# Design review: a minibinder for a Flavobacteriales Nudix hydrolase

The target is a Nudix hydrolase domain-containing protein from Flavobacteriales.

Target sequence: MITQFNIRVYALAEHHGKILILKEPFMNQMIYKFPGGGLEFGEGTLDCLKREFKEELNLEIEEIEHLYTQEDFIETQMKPDKQLFLVYYKAKIKNIQDLKILDSNIEEIKWVKPKELNPNLFSLPVDKVVLKKLFF

Starting binder sequence: MTEEELREKAKKRAEKISEDRIDELLQIFSPDEVLRELIEALRSVSDDPKEAEEMAKKMLAEVVKSEDDRLYAYLFALIEIASR

Folding the sequences together gives this model.
């Protein structure tokens, strides 16, 4: 029985026409994802994005626009009492010169043109849905 | 490294894995993937591969049943430390 939400907020952040992608090793796999994270009590989704970008990358974002809110029910097999809920934004990076990888889980960042984004590389199932909707 | 050392290090490491990180990993990895890596982790410190596999299955089943997110941090920590 589902009793909780796992609410997560991510952004496709642009700089000079390219999108910022995070690359993280874990469990002998490489996780590709957009910057973001879980929504905390007492903050809105924009507060969440700004906090995560600062904490993970020392970056500030601007021109934040809603892109996609999850429409389908998604549960996790690992946590059957928690329902996934995802919100995606697009944004521009304000202070690229201050970029610094602060999250020890992040191995590398990558800059990718939107049309070259490969949905099959991303680890989150909803990332694949967002990419397909964005580029079809 | 011994099994006791692995478990002690994993307990300490798990305390530093945030709730947000746990929730993120839970949506990325399947039970089969986690079980496979947990078996490898326990086998790396065990003289009995069959017992290690059975222990991994038991641990994962108990964590899923518990509905306690912090217990997942311990499993992830075991896997992380053993893979070093």
């Amino acid at each position: 029985m589902i009793t909780q939400f796992n609410i997560r907020v991510y952004a496709l952040a642009e700089h000079h026409g390219k999108i910022l992608i995070l690359k993280e090793p874990f469990m002998n796999q490489m996780i590709y994802k957009f910057p973001g994270g879980g929504l905390e009590f007492g903050e809105g989704t924009l507060d969440c994005l700004k906090r995560e970008f600062k904490e993970e990358l020392n970056l500030e974002i601007e021109e934040i626009e809603h892109l996609y809110t999850q429409e389908d029910f998604i549960e996790t097999q690992m946590k059957p009492d928690k329902q996934l809920f995802l919100v995606y934004y697009k944004a521009k990076i304000k202070n690229i010169q201050d970029l610094k990888i602060l999250d020890s889980n992040i191995e590398e960042i990558k800059w990718v043109k939107p049309k070259e984004l490969n949905p099959n590389l991303f680890s989150l199932p909803v990332d694949k849905v967002v990419l397909k909707k964005l580029f079809f | 490294m011994t099994e006791e050392e692995l478990r002690e290090k994993a307990k300490k490491r798990a305390e530093k894995i945030s709730e947000d990180r746990i929730d993120e990993l839970l949506q990325i990895f399947s039970p089969d993937e986690v079980l496979r890596e947990l078996i490898e982790a326990l086998r790396s410190v065990s003289d009995d591969p069959k017992e290690a596999e059975e222990m991994a299955k038991k641990m994962l089943a108990e964590v899923v049943k518990s509905e306690d997110d912090r217990l997942y941090a311990y499993l992830f920590a075991l896997i992380e430390i053993a893979s070093r």

All structures and outcomes here are model predictions, and none comes from an experiment.

1. Arg21Gln + Glu37Met + Asp69Lys is less likely to bind than the starting design, by the model. The variant cannot be placed reliably, so its contacts are unknown. The original residues form salt bridges with target Glu24, Lys79 and Lys82 and a hydrogen bond with target Asn28, and losing these may explain the result. The start remains the working design.

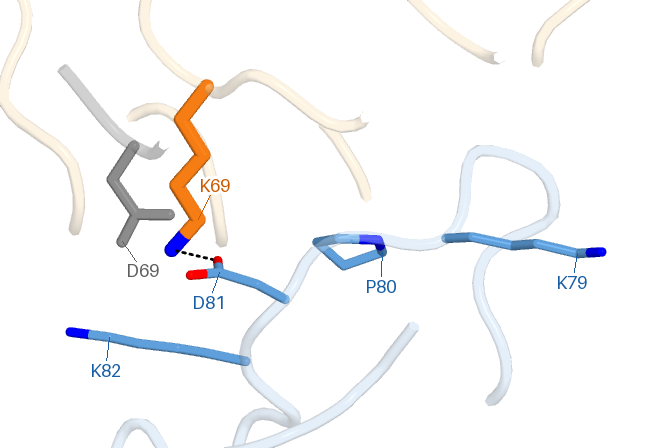
Asp69Lys near target Lys79 and Lys82, with the old side chain gray, the new one orange and target residues blue. The close-ups each come from a single predicted structure, whose polar contacts are dashed; the discussion ignores those that don't recur across predictions.

2. Glu67Lys is expected to enhance affinity and becomes the working design. The glutamate, in a binder loop, sits close to the equally negative target Asp81. Lysine packs against that aspartate, and its backbone hydrogen-bonds to target Lys79. This lone swap probably works by relieving charge repulsion.

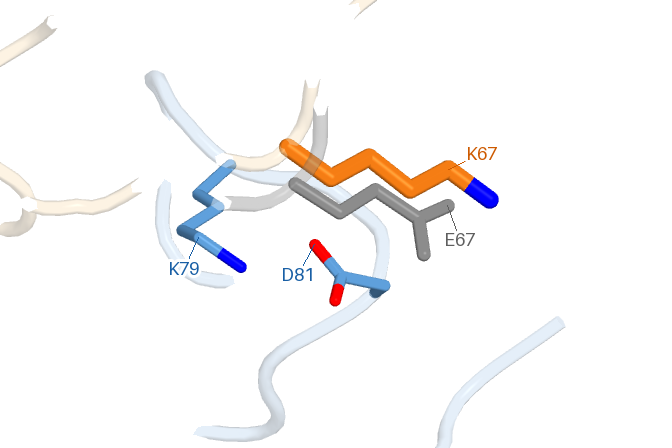
Glu67Lys beside target Lys79 and Asp81.

3. Glu33Lys + Glu37Lys + Phe76Lys + Ile79Leu is far inferior by the score and is dropped. No dependable complex emerges. In the working design, these helix 3 and helix 5 positions face target Phe26 and Met27, a greasy patch that plausibly suits added lysines poorly.

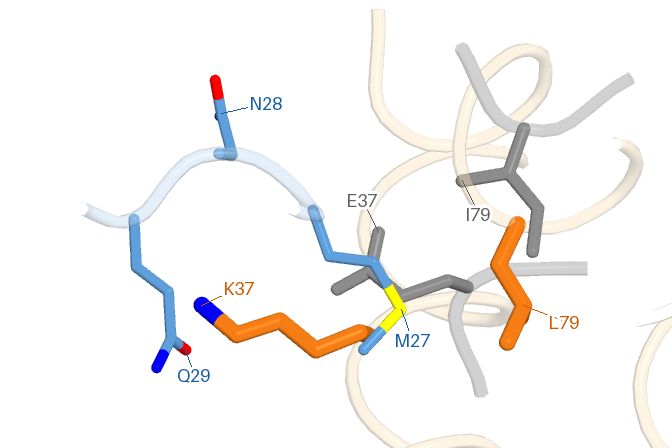
Glu37Lys and Ile79Leu near target Met27, Asn28 and Gln29.

4. Glu37Val + Val64Ile + Leu71Asp + Glu80Asp is expected to help and is carried forward. Binder Val37 stays against target Met27 but gives up the hydrogen bond to target Asn28. Binder Ile64 reaches target Pro80, binder Asp80 settles onto target Phe26, and position 71 still makes no lasting contact. Better packing may outweigh the lost polar contacts, which include the salt bridges of binder Asp69.

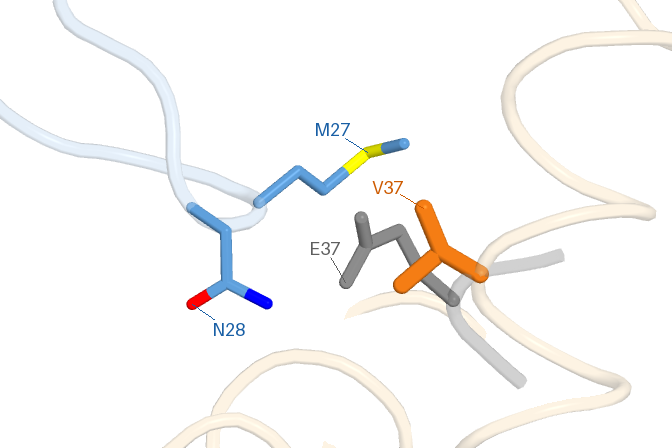
Glu37Val beside target Met27 and Asn28.

5. Arg21Val + Ser30Glu + Val34Met + Lys67Gln is expected to reduce affinity sharply and is set aside. Binder Gln67 gains contacts along target Met78 to Pro80, while positions 30 and 34 change little. In binder helix 2, however, Val21 cannot pair with target Glu24, and Asp23 loses its salt bridge to target Lys82. Those lost charge pairs are a likely cost.

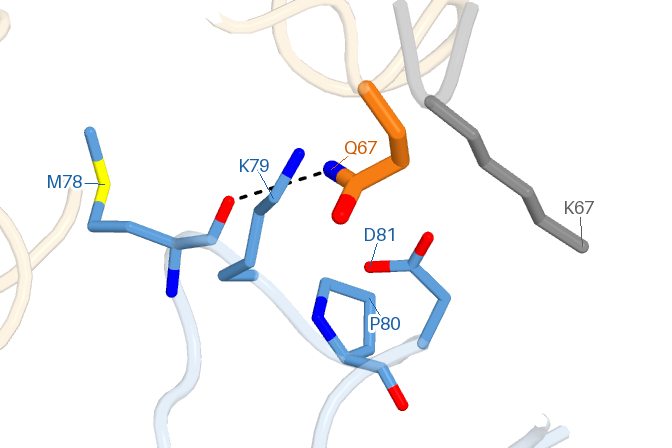
Lys67Gln alongside target Met78, Lys79, Pro80 and Asp81.

6. Leu26Met + Ser30Arg + Tyr72Gln is inferior by the score, so the working design stands. Binder Met26 keeps the leucine's partners, and Arg30 hardly engages. Binder Tyr72 lies against target Met78 and Lys79 and hydrogen-bonds to the former's backbone, whereas glutamine only grazes the lysine. Poorer coverage of this loop may be responsible.

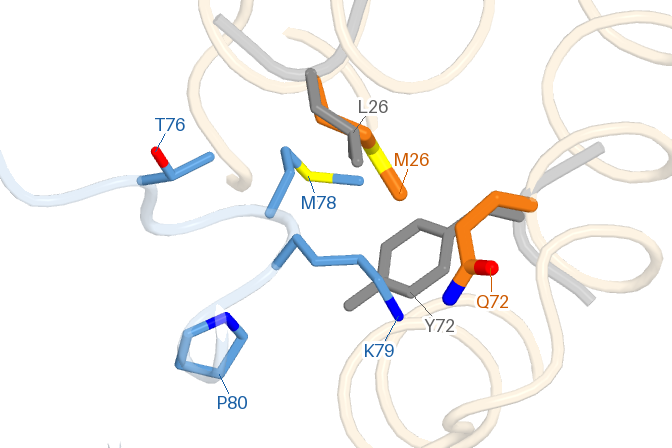
Leu26Met and Tyr72Gln around target Met78 and Lys79.

7. Arg21Gln + Lys67Tyr + Phe76Gly is expected to hurt and is not kept. Binder Gln21 trades the salt bridge with target Glu24 for hydrogen bonds to target Asp103 and Asn105. Binder Tyr67 keeps the backbone bond to target Lys79, but glycine at 76 removes the ring resting on target Phe26. Either the missing charge or the missing ring could matter.

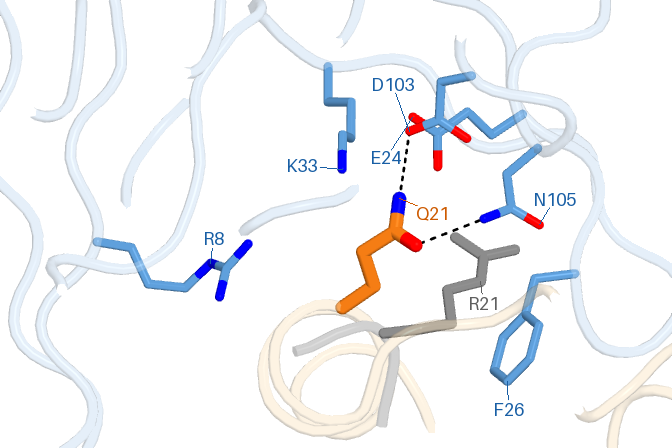
Arg21Gln among target Glu24, Lys33, Asp103 and Asn105.

8. Val37Leu + Lys67Asp + Tyr72Thr is less likely to bind, by the model, and is discarded. Each site loosens: binder Leu37 only brushes target Met27, binder Thr72 loses target Met78, and binder Asp67 lets go of target Lys79 and Asp81. An acid at 67 may revive the repulsion suspected for the original glutamate.

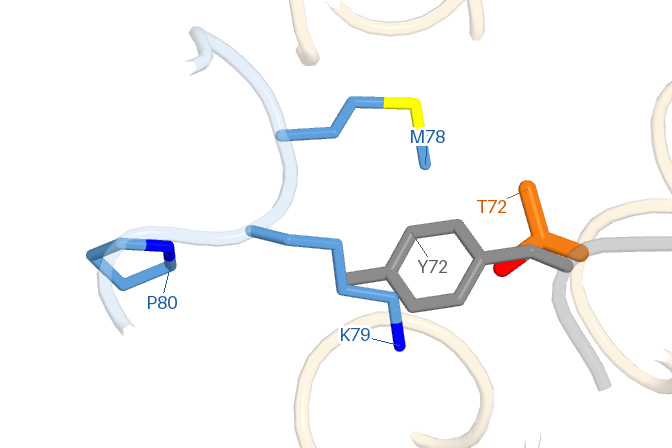
Tyr72Thr next to target Met78, Lys79 and Pro80.

9. Asp20Glu + Glu24Ser + Leu25Ile + Lys67Ala is far inferior by the score and is rejected. Binder Glu20 bridges target Arg8 and Lys33 but loses the bond to the backbone of target Gly38. Binder Ser24 offers target Lys33 a hydrogen bond in place of a salt bridge. Binder Ile25 stays on target Phe26, while binder Ala67 nearly disengages. The longer acid's new contacts apparently cannot offset the losses.

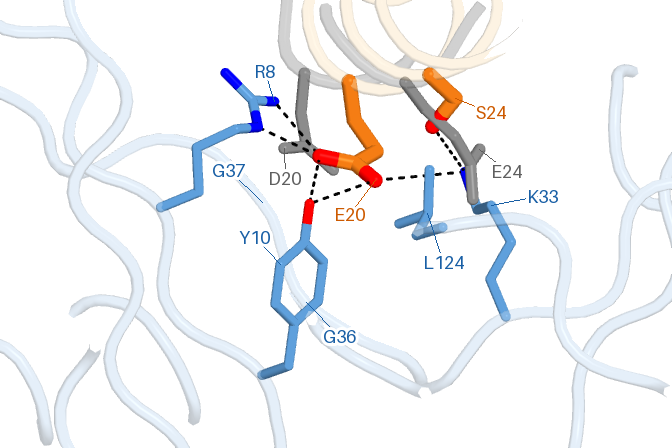
Asp20Glu and Glu24Ser near target Arg8, Tyr10 and Lys33, with the old binder overlaid on the new pose.

10. Asp23Arg + Val37Leu + Ser83His is expected to hurt considerably and goes no further. Binder Asp23 contacts target Asn6 and pairs with target Lys82. Arginine loses both interactions and puts a positive charge beside that lysine. This reversal is the likeliest cause, since binder Leu37 retains target Met27 and binder His83 gains packing against target Asn28.

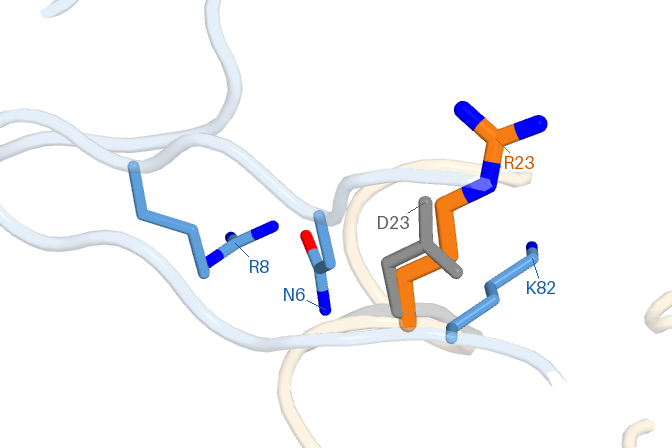
Asp23Arg near target Asn6, Arg8 and Lys82.

11. Ile17Phe + Gln27Ala + Asp69Ser is superior by the score and becomes the working design. Binder Phe17, in a loop, reaches target Phe26, and position 69 loses only marginal contacts. Binder Ala27 keeps target Leu84 but releases target Tyr10 and Leu124. Binder Glu24 now bonds to target Tyr10 and Arg8, perhaps because alanine leaves it room, though the added aromatic contact may matter as much.

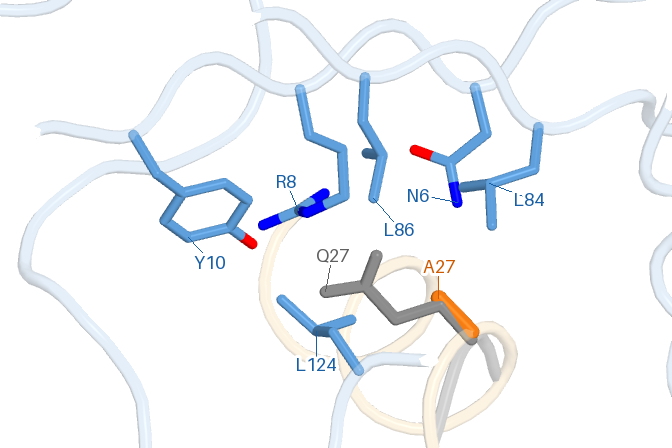
Gln27Ala facing target Tyr10, Leu84 and Leu124.

12. Arg13Lys + Pro31Val + Tyr72Ile + Ser83Leu is more likely to bind, by the model, and is adopted. Binder Val31, which has the amide hydrogen that proline lacks, makes a backbone hydrogen bond to target Gln77. Binder Leu83 rests on target Asn28, and binder Lys13 skims target Phe26. Binder Ile72 still covers target Met78 and Lys79, suggesting that the tyrosine's hydrogen bond is dispensable.

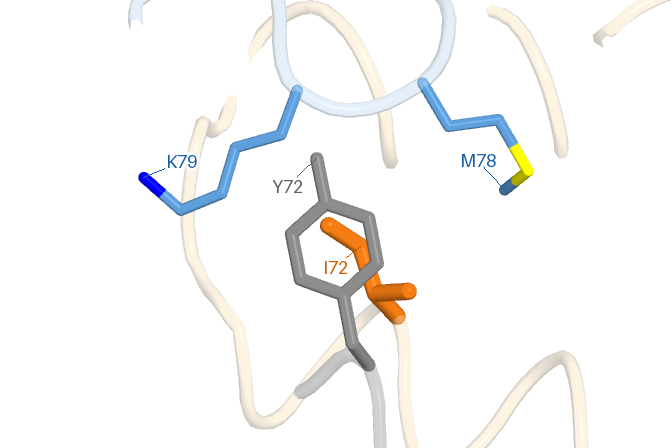
Tyr72Ile beside target Met78 and Lys79.

13. Ala27Met + Val37Gln + Ser69Asp + Leu83Ser is expected to reduce affinity and is dropped. Binder Met27 extends to target Arg8, Tyr10, Leu86 and Leu124. Binder Gln37 and Ser83 add hydrogen bonds to the target backbone, and binder Asp69 pairs with target Lys79. Some packing is lost at binder Glu24, Ile28 and Ile72, but the contacts do not clearly explain the result.

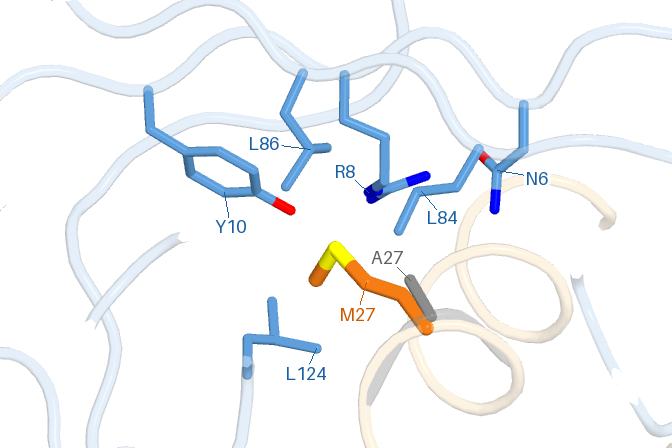
Ala27Met among target Arg8, Tyr10, Leu84, Leu86 and Leu124.

14. Asp20Ser + Ala27Val + Phe76Lys is much less likely to bind, by the model, and is not retained. The binder shifts, and its Val27 meets target Ile74 instead of Leu84. Binder Ser20 reduces the salt bridge with target Arg8 to a hydrogen bond, while binder Lys76 keeps target Phe26 but loses Met27 and Met78. Weakening a charged anchor and a hydrophobic one together may unseat the binder.

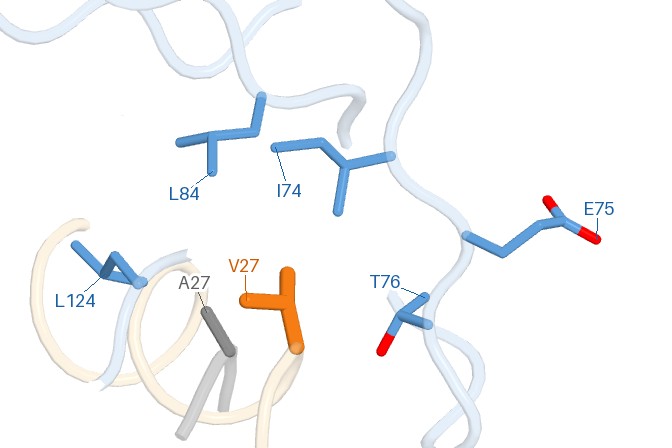
Ala27Val near target Ile74 and Leu84, with the old binder overlaid on the new pose.

15. Leu26Ala + Lys57Glu + Arg84Gln is expected to enhance affinity and enters the working design. Binder Ala26 keeps target Met78 and Lys79 while releasing Thr76, and the other swaps make no stable target contact. Binder Asp23 gains a salt bridge to target Lys79, and binder Glu24 regains bonds to target Arg8 and Tyr10 lost in variant 12, although binder Lys67 disengages. The smaller side chain may let helix 2 seat better, but its effect is not isolated.

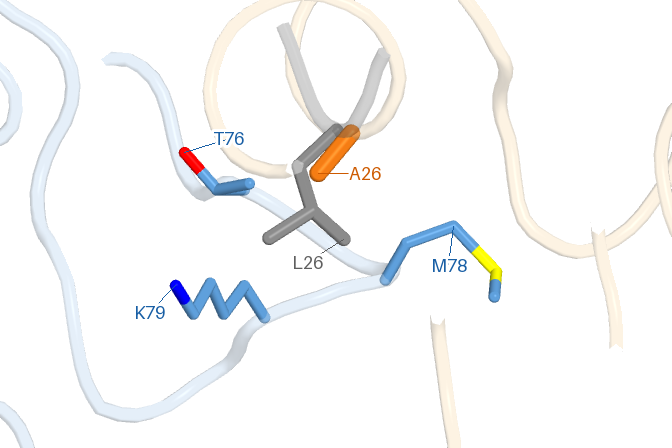
Leu26Ala next to target Thr76, Met78 and Lys79.

16. Arg21Gln + Phe29Val + Glu33Phe + Asp80Arg is far inferior by the score and is discarded. Binder Phe29, in a loop, spans target Phe26, Met27, Gln29 and Ile31, whereas valine reaches only the first. Binder Gln21 loses the salt bridge to target Glu24, and binder Arg80 loses the bond to the backbone of target Met27. New packing of binder Phe33 on target Phe26 seems too little to compensate.

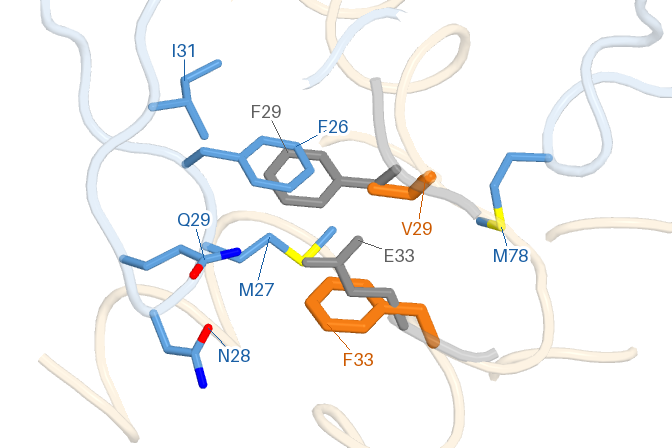
Phe29Val and Glu33Phe around target Phe26, Met27, Gln29 and Ile31.

17. Ala26Gly + Val31Glu + Ile64Thr + Asp80Glu is expected to hurt greatly and is set aside. Binder Gly26 gains backbone bonds to target Gln77 and Met78, but binder Glu31 loses its hold on that glutamine. Binder Thr64 leaves target Met78 and Pro80, while binder Glu80 keeps most of the aspartate's contacts. Thinner hydrophobic cover around target Met78 is a plausible cause, and glycine may also destabilize helix 2.

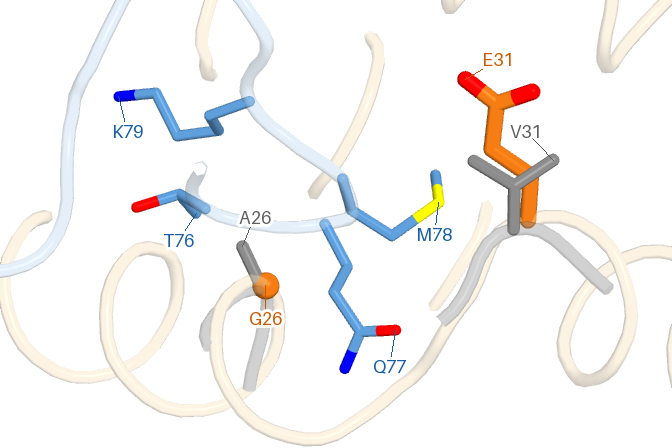
Ala26Gly and Val31Glu along target Gln77, Met78 and Lys79.

18. Glu24Asn + Leu25Ile + Ala27Ile + Ile28Leu is expected to reduce affinity substantially, leaving the working design unchanged. Binder Glu24 forms salt bridges with target Arg8 and Lys33 and a hydrogen bond with target Tyr10, whereas neutral asparagine merely rests against the arginine. The other swaps largely preserve hydrophobic contact, so the lost acid is the leading suspect, though added bulk at 27 may contribute.

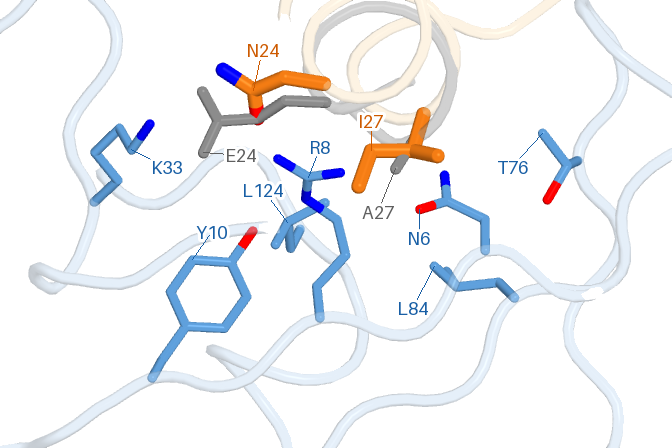
Ala27Ile and Glu24Asn near target Arg8, Tyr10, Lys33 and Leu84.

The best design overall is variant 15, which also carries the swaps of variants 2, 4, 11 and 12. It is far superior to the start by the score, and its interface is predicted with confidence.

Final binder sequence: MTEEELREKAKKKAEKFSEDRIDELAAIFSVDEVLRVLIEALRSVSDDPKEAEEMAEKMLAEVIKSKDSRDIAYLFALIDIALQ

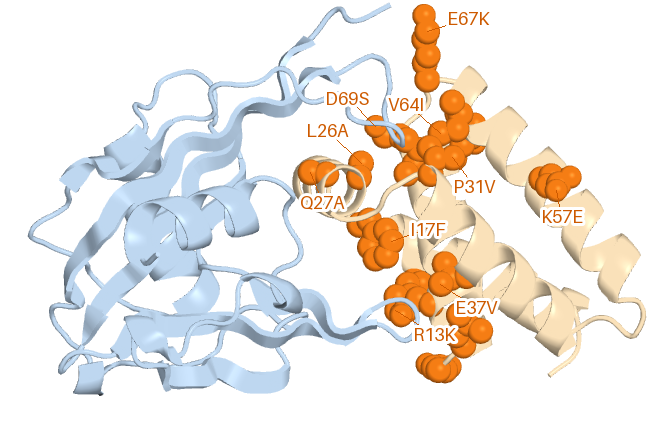
The final complex, with the target pale blue, the binder pale orange and side chains that differ from the start as orange spheres.

The predictions favor a charged helix 2 flanked by hydrophobic contacts, though most positional preferences are inferred from grouped swaps. Binder Asp20 and Glu24 supply acids for target Arg8, with the glutamate also engaging target Lys33 and Tyr10. Binder Asp23 pairs with target Lys79 and Lys82, and binder Arg21 with target Glu24. Alanine is favored at binder positions 26 and 27.

Around target Phe26 and Met27, the model prefers aromatic rings at binder positions 17, 29 and 76, supported by Leu25, Val37, Ile79 and a hydrogen bond from Asp80. The target loop from Gln77 to Pro80 suits nonpolar side chains at binder positions 31, 64 and 72.

The predictions argue against neutralizing or reversing the charges at binder positions 20, 21, 23 and 24, placing an acid at 67 near target Asp81, enlarging position 27, or stripping the rings from 29 and 76. Extra contacts elsewhere do not make up for these changes in the variants modelled.